# Sequence Changes in a Nanobody Against a DUF3263 Domain-Containing Protein

The target is the DUF3263 domain-containing protein from an Acidimicrobiaceae bacterium, and the binder is a nanobody; residues are numbered sequentially along each chain shown.

Target sequence: MGRLTGHTRCVALSKMEMSLIEFERTWWADDQPKDSAIADQFSLTTAEYYEQLHALIDSDEALEHDPLVVRRLRRMRDRRRRERFGEIADSSGS

Starting nanobody, the first parent sequence: QVKLEESGGGLVQAGGSLRLSCAASGRISSTDPMGWFRQTPGKERELVAAIIIGTGITHYADSVKGRFTISRDNAKSTVYLQMNSLKPEDTAVYYCAAVIGMRGDRYWGPGTQVTVSS

Predicted complex (target, then binder):
């Protein structure tokens, strides 16, 4: 009951977090390389961006905000992890 | 590897219609965006239309809204651009594009010429 005071900041996505989701929804519509667009819009390095994005898409708040984009991003992340894992296993055999 | 192959370009009179097709070979997920860009000599390539199949998200350039429709055949890895009410300003090389994965590796087809005569 009193623990629900987290509703103030932790319940809602920040403006930055909403901007990350909106960027992921629309970036592919431009002919600009993604890394360049990230630097231009967020002033983040690629590594900083993906650290924040990966944490964001695991949150329930992000899923509620844009379930289609968030589920798409989760699927892309899971596919990349499987590909990297399988590639490492094959290489160790050679 | 993803390979993209366009077809359906050609010469058409103003007011006419064309349907472009883009066949993808290789692994493309329903979450990977596909679409069409176009380029005239001396200008930058510009988006025409794009679609993400699994979400139904589409995007159109303002200059083609209401005239062009992007779609995909769910049974095939093929994306279509129906181009109606064509204008001479639509004359360009049309390129199919796909964006693969979260990092957004972009692949292009070789392009197909569309020429609209007045």

The structures and outcomes described here are all computed, not measured: they are what a structure prediction model leads one to expect, and real binding may differ.

Round 1. The change was P33Y, in the binder's CDR1. It came out level with the parent sequence in the prediction, so the parent was kept. Pro33 had rested against the target's Trp28, and Tyr33 did the same. Around it, the binder's His59 gained contact with Trp28, while Ile52 lost its own contact there and Asp32 lost a salt bridge with the target's Arg79. A plausible reading is that an aromatic ring suits Trp28 about as well as proline does, with the gains and losses nearby roughly cancelling.

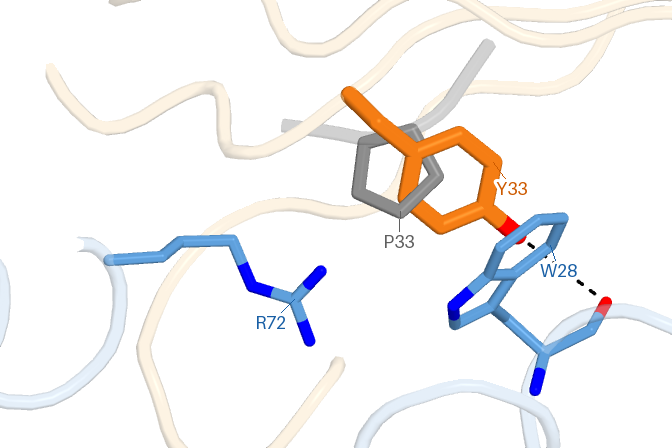
P33Y, with the old side chain in gray, the new one in orange and the target's Trp28 and Arg72 in blue. Here and below, any dashes link polar atoms that lie close in one sampled model; the description keeps to bonds found in a majority of the models.

Round 2. T31K, also in CDR1, came out behind the parent sequence in the prediction and was not carried forward. Thr31 had lain against two positively charged target residues, Arg72 and Arg75. With lysine in its place, the model did not settle on a placement reliable enough to read contacts from. The likely problem is charge: lysine brings a further positive group to a patch that is already positive, whereas threonine is neutral.

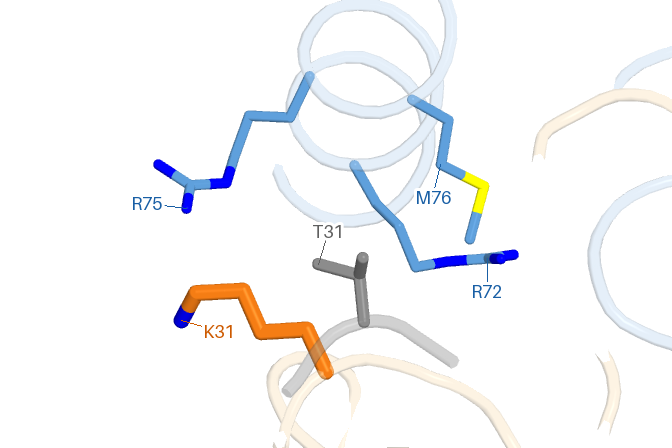
T31K, shown with the target's Arg72, Arg75 and Met76.

Round 3. Position 33 was changed again, this time as P33T. The variant fell behind the parent sequence in the prediction, and the parent stayed in place. Proline's contact with the target's Trp28 could not be traced in the variant, because its predicted placement was too uncertain. Threonine is more polar than either proline or tyrosine, which may make it a poorer partner for the broad, greasy face of a tryptophan.

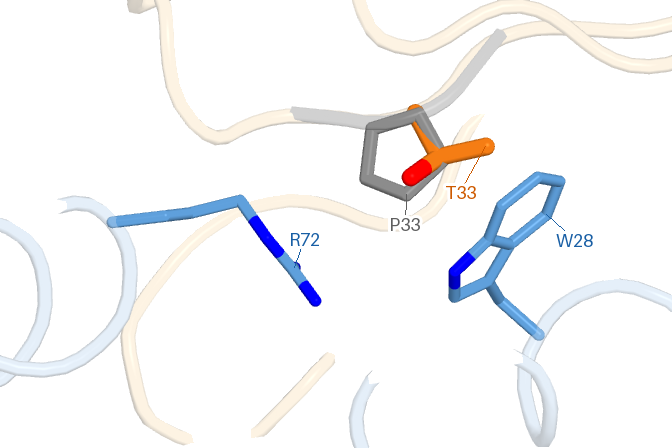
P33T, with the variant laid onto the earlier design's pose, beside the target's Trp28 and Arg72.

Round 4. Two changes were made together, T31I + R103F, the first in CDR1 and the second in CDR3. In the prediction the pair came out behind, and neither was kept. Thr31 had touched the target's Arg72 and Arg75; Arg103 had lain against the target's Tyr50, with the like-charged Arg80 close by. Replacing Arg103 removed that awkward pairing of charges, yet this brought no predicted benefit. The variant was not placed reliably, so the contacts don't show which change did the harm.

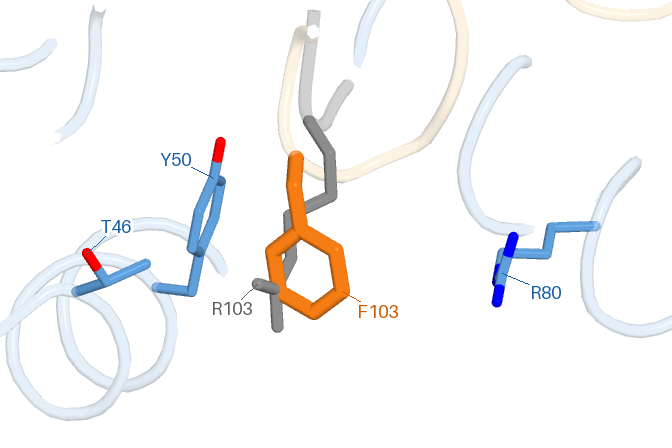
R103F, shown with the target's Thr46, Tyr50 and Arg80.

Round 5. The changes were S30Q + G104W, in CDR1 and CDR3. Together they came out behind the parent sequence in the prediction, which therefore stood. Both original residues sat at the margin of the interface, Ser30 grazing the target's Arg75 and Gly104 grazing Trp27. No dependable placement emerged for the variant. Tryptophan is far larger than glycine, so crowding at position 104 is a reasonable suspicion, but the glutamine cannot be ruled out as the cause.

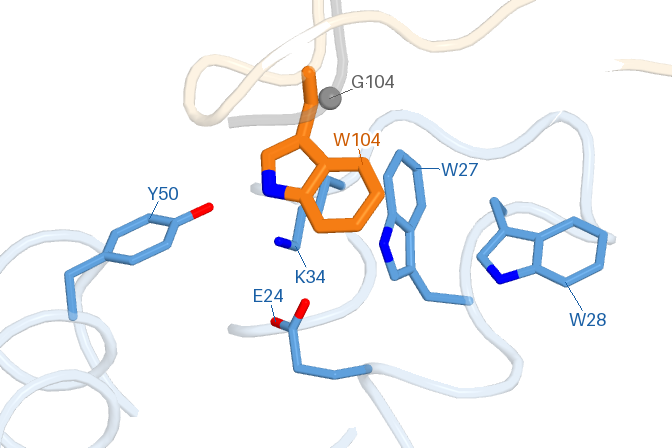
G104W, with the variant laid onto the earlier design's pose, beside the target's Glu24, Trp27, Trp28, Lys34 and Tyr50.

Round 6. P33S + G104Q combined a CDR1 change with one in CDR3. The outcome was again behind the parent sequence in the prediction, and the pair was dropped. Pro33 had been in contact with the target's Trp28, and Gly104 had only grazed Trp27. The new contacts could not be read with any confidence. Serine is small and polar, a weak substitute for proline against tryptophan, and glutamine is much bulkier than glycine; either could have contributed.

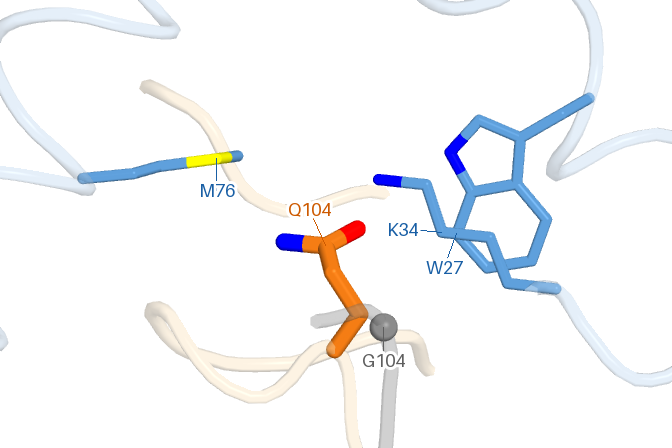
G104Q, with the variant laid onto the earlier design's pose, beside the target's Trp27, Lys34 and Met76.

Round 7. Two neighbouring CDR1 residues changed in S29R + S30T. The result was level with the parent sequence in the prediction, so the parent was retained. Ser29 had only skimmed the target's Arg79 and Arg75; Arg29 lay against Arg79 and formed a salt bridge with Glu83. Thr30, like Ser30, made only marginal contact. Elsewhere, the binder's Arg45 gained a salt bridge with the target's Asp31, but Asp32 lost its salt bridge with Arg79 and Thr31 lost contact with Arg72. The new charge pairs were probably offset by what was lost.

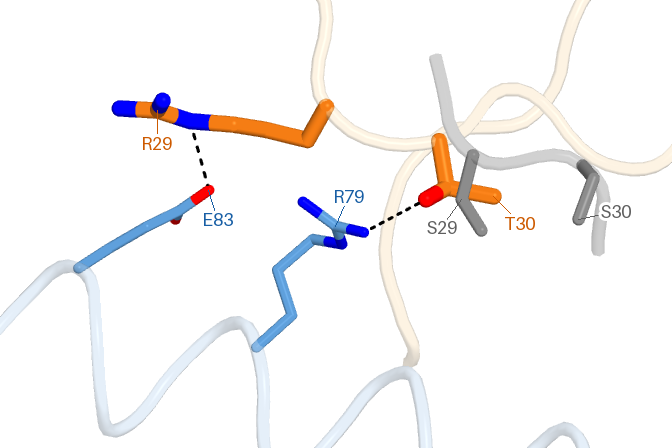
S29R and S30T, with the old binder laid onto the new pose, beside the target's Arg79 and Glu83.

Round 8. S30Y + G54L paired a change in CDR1 with one in CDR2. It came out far ahead in the prediction, and the double variant became the new parent sequence. Ser30 had grazed Arg75 of the target, while Tyr30 lay against Arg79 and Glu83. Gly54 had made no steady contact; Leu54 settled against Arg72 and Arg75. The binder's Met102 also reached the target's Ile57, although Asp32 again gave up its salt bridge with Arg79. Two larger side chains covering more of the target's surface would fit this gain, but the round does not show how much each contributed.

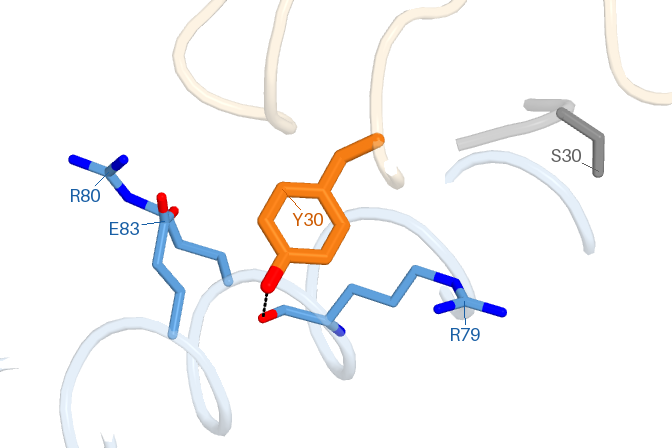
S30Y, with the old binder laid onto the new pose, beside the target's Arg79, Arg80 and Glu83.

Round 9. On this new parent, position 33 was changed once more, as P33I. The variant came out ahead in the prediction and became the parent sequence. Ile33 kept proline's contact with the target's Trp28. Close by, the binder's Asp32 formed a salt bridge with the target's Arg72 and touched Met76, while Ile52 lost its contact with Trp28. Isoleucine is greasy, as a residue facing tryptophan might be expected to be, in contrast to the polar threonine that fell behind here. The improved setting of Asp32 may also have helped.

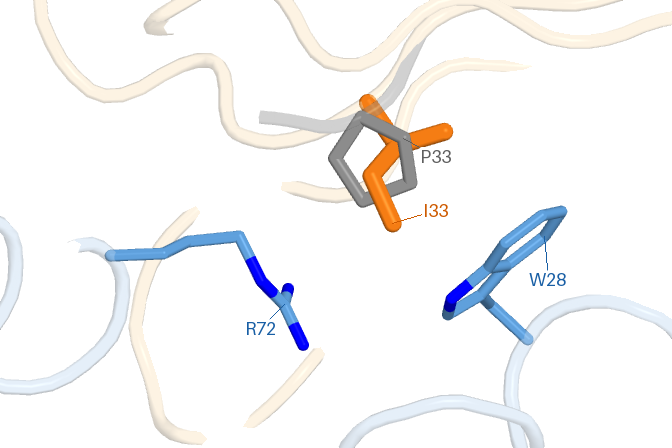
P33I, shown with the target's Trp28 and Arg72.

Round 10. G101K + G104S altered two glycines in CDR3. The pair came out far behind the parent sequence in the prediction and was discarded. Both glycines had been lightly placed, Gly101 near the target's Met76 and Gly104 near Trp27 and Lys34. The variant's placement was too doubtful to interpret. Glycine has no side chain, so any replacement adds bulk and restricts the backbone; that may matter in this loop, though the two sites were not tested apart.

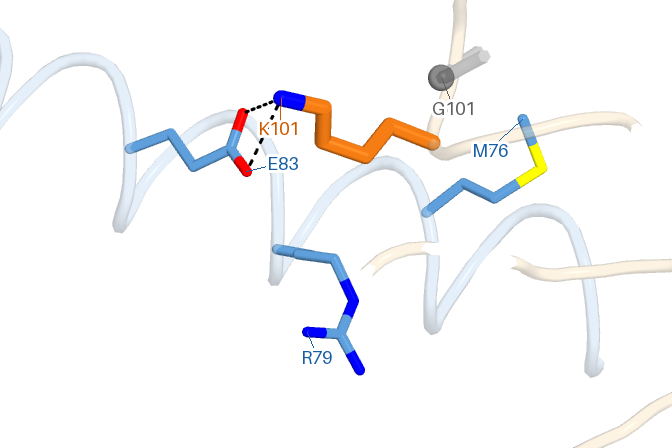
G101K, shown with the target's Met76, Arg79 and Glu83.

Round 11. Y30S + V99T returned position 30 to serine and altered a CDR3 residue. The combination came out ahead in the prediction, and it became the parent sequence. Tyr30 had touched the target's Arg79, Arg80 and Glu83, with side-chain hydrogen bonds to Glu83 and to the backbone of Arg79. Ser30 kept only the hydrogen bond to Glu83. Thr99 held valine's place against Trp27, and the binder's Arg45 gained contact with Asp31. The contacts alone do not explain an improvement that came with so much lost at position 30, nor do they separate the two changes.

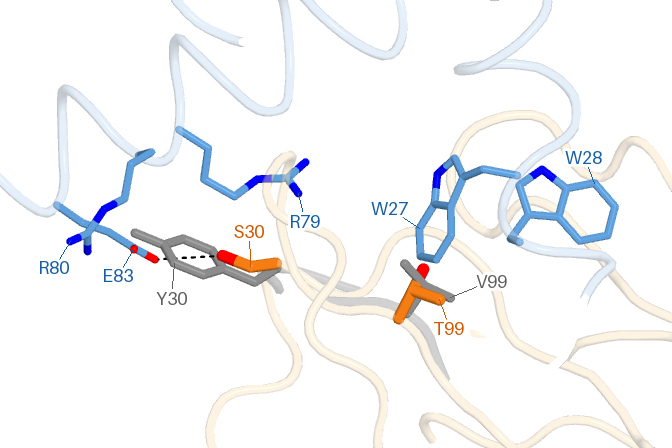
Y30S and V99T, shown with the target's Trp27, Trp28, Arg79, Arg80 and Glu83.

Round 12. L54D, in CDR2, finished level with the parent sequence in the prediction, and the parent was kept. Leu54 had lain against the target's Arg75. Asp54 stayed in contact with that arginine and added a salt bridge to it. The likely explanation is a trade: the acid gained a charge pair but gave up leucine's greasy surface.

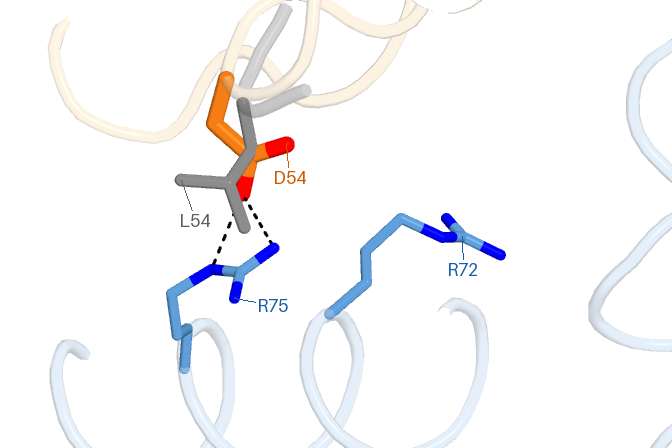
L54D, shown with the target's Arg72 and Arg75.

Round 13. I33L + R106F joined a CDR1 change to one in CDR3. In the prediction it came out far behind, so the parent sequence stood. Ile33 had rested against the target's Trp28. Arg106 had touched the same tryptophan, and its side chain had hydrogen-bonded to the backbone of Trp28 and Asp30. The variant could not be placed with confidence. Phenylalanine's side chain cannot form hydrogen bonds of that kind, which may account for much of the drop, but leucine's share remains unknown.

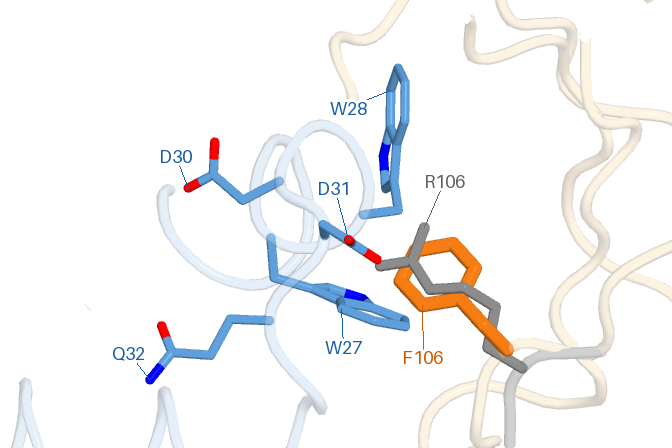
R106F, with the variant laid onto the earlier design's pose, beside the target's Trp27, Trp28, Asp30, Asp31 and Gln32.

Round 14. M102V, a single change in CDR3, came out behind in the prediction and was not adopted. Met102 had touched the target's Leu53, His54, Leu73 and Arg77, while its backbone hydrogen-bonded to Lys34 and Tyr50. Val102 kept Leu73, Arg77 and the bond to Lys34, and it gained contact with Tyr50 and Met76. It lost Leu53, His54 and the backbone bond to Tyr50. Valine is shorter than methionine and probably fills this site less well.

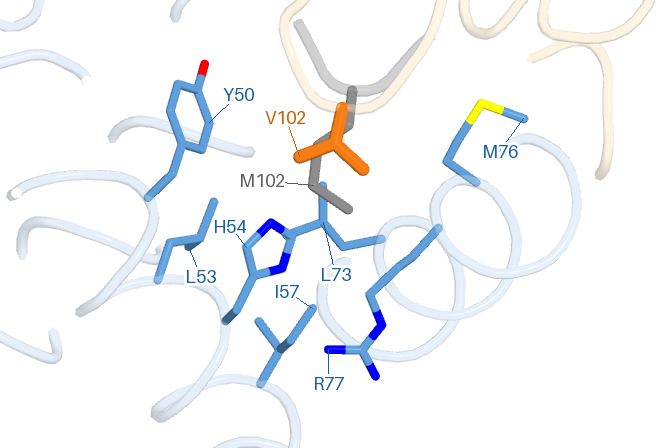
M102V, shown with the target's Tyr50, Leu53, His54, Ile57, Leu73, Met76 and Arg77.

Round 15. G101Y + R103W placed two large aromatic residues on either side of Met102. The pair came out far behind the parent sequence in the prediction and was dropped. Tyr101 gained a good deal on its own account, touching the target's Tyr50, Leu73, Met76 and Arg77 and hydrogen-bonding to His54. Trp103, however, lost arginine's contact with Tyr50, and Met102 lost its backbone hydrogen bonds to Lys34 and Tyr50. The added bulk may have disturbed the loop at Met102's expense.

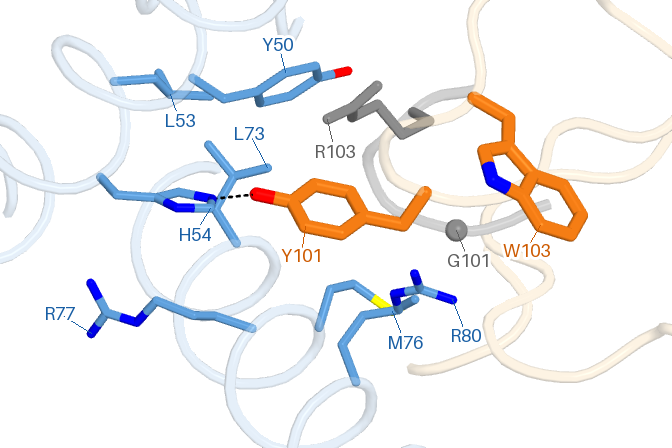
G101Y and R103W, shown with the target's Tyr50, Leu53, His54, Leu73, Met76, Arg77 and Arg80.

Round 16. D32L, a lone change in CDR1, came out far behind in the prediction, leaving the parent sequence unchanged. Asp32 had formed a salt bridge with the target's Arg72 and lain against both Arg72 and Met76. The leucine variant was not placed reliably. Leucine carries no charge and cannot pair with an arginine, which is the simplest explanation for the loss.

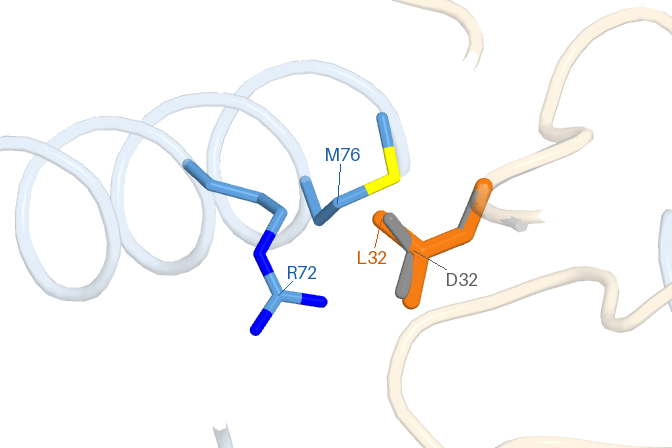
D32L, shown with the target's Arg72 and Met76.

Round 17. I57F + R106K changed one residue in CDR2 and one in CDR3. The result was far behind in the prediction, and the parent sequence was kept. Lys106 retained the hydrogen bonds to the backbone of Trp28 and Asp30 and touched both Trp27 and Trp28. Phe57 merely brushed the target's Leu68, where Ile57 had made firm contact, and Met102 lost its backbone bond to Tyr50. Suspicion therefore falls on the larger Phe57, but the changes were not tested separately.

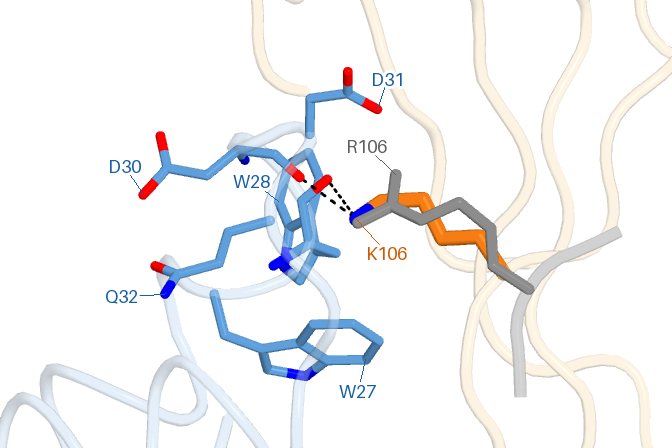
R106K, shown with the target's Trp27, Trp28, Asp30, Asp31 and Gln32.

The best design overall was the parent sequence that emerged from round 11, predicted to be far ahead of the starting nanobody. With position 30 back at serine, it differs from the start by P33I, G54L and V99T. The model held its interface with only moderate confidence.

Final nanobody: QVKLEESGGGLVQAGGSLRLSCAASGRISSTDIMGWFRQTPGKERELVAAIIILTGITHYADSVKGRFTISRDNAKSTVYLQMNSLKPEDTAVYYCAATIGMRGDRYWGPGTQVTVSS

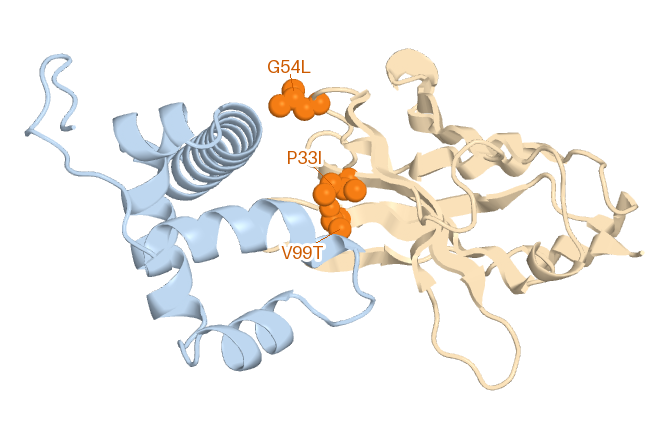
The whole final complex, with the target in pale blue, the binder in pale orange and the side chains that differ from the start as orange spheres.

What this target wants from a binder, as far as the predictions go, is a mixture of greasy contact and well-placed charge. At position 33, facing the target's Trp28, they favor isoleucine; proline and tyrosine were serviceable, and threonine was not. Serine and leucine fell behind there only alongside other changes. At position 32 they favor an acid that can pair with Arg72, and at position 31 they disfavor adding a positive charge beside Arg72 and Arg75. At position 102 they favor methionine, whose length suits the site around Leu53, His54 and Leu73 better than valine.

Other lessons are less certain. Arginine at position 106 bonds to the backbone of Trp28 and Asp30, and isoleucine at position 57 meets Leu68, but changes at both were tested only in combinations. Leucine at 54 arrived in a successful pair, and aspartate later did equally well there. Threonine at 99 and the return to serine at 30 also succeeded only together. Every replacement of Gly101 or Gly104 belonged to a pair that fell behind, so the cautious course is to leave both alone. Above all, the predictions advise against judging a change by its own new contacts: Tyr101 gained many in a variant that fared far worse.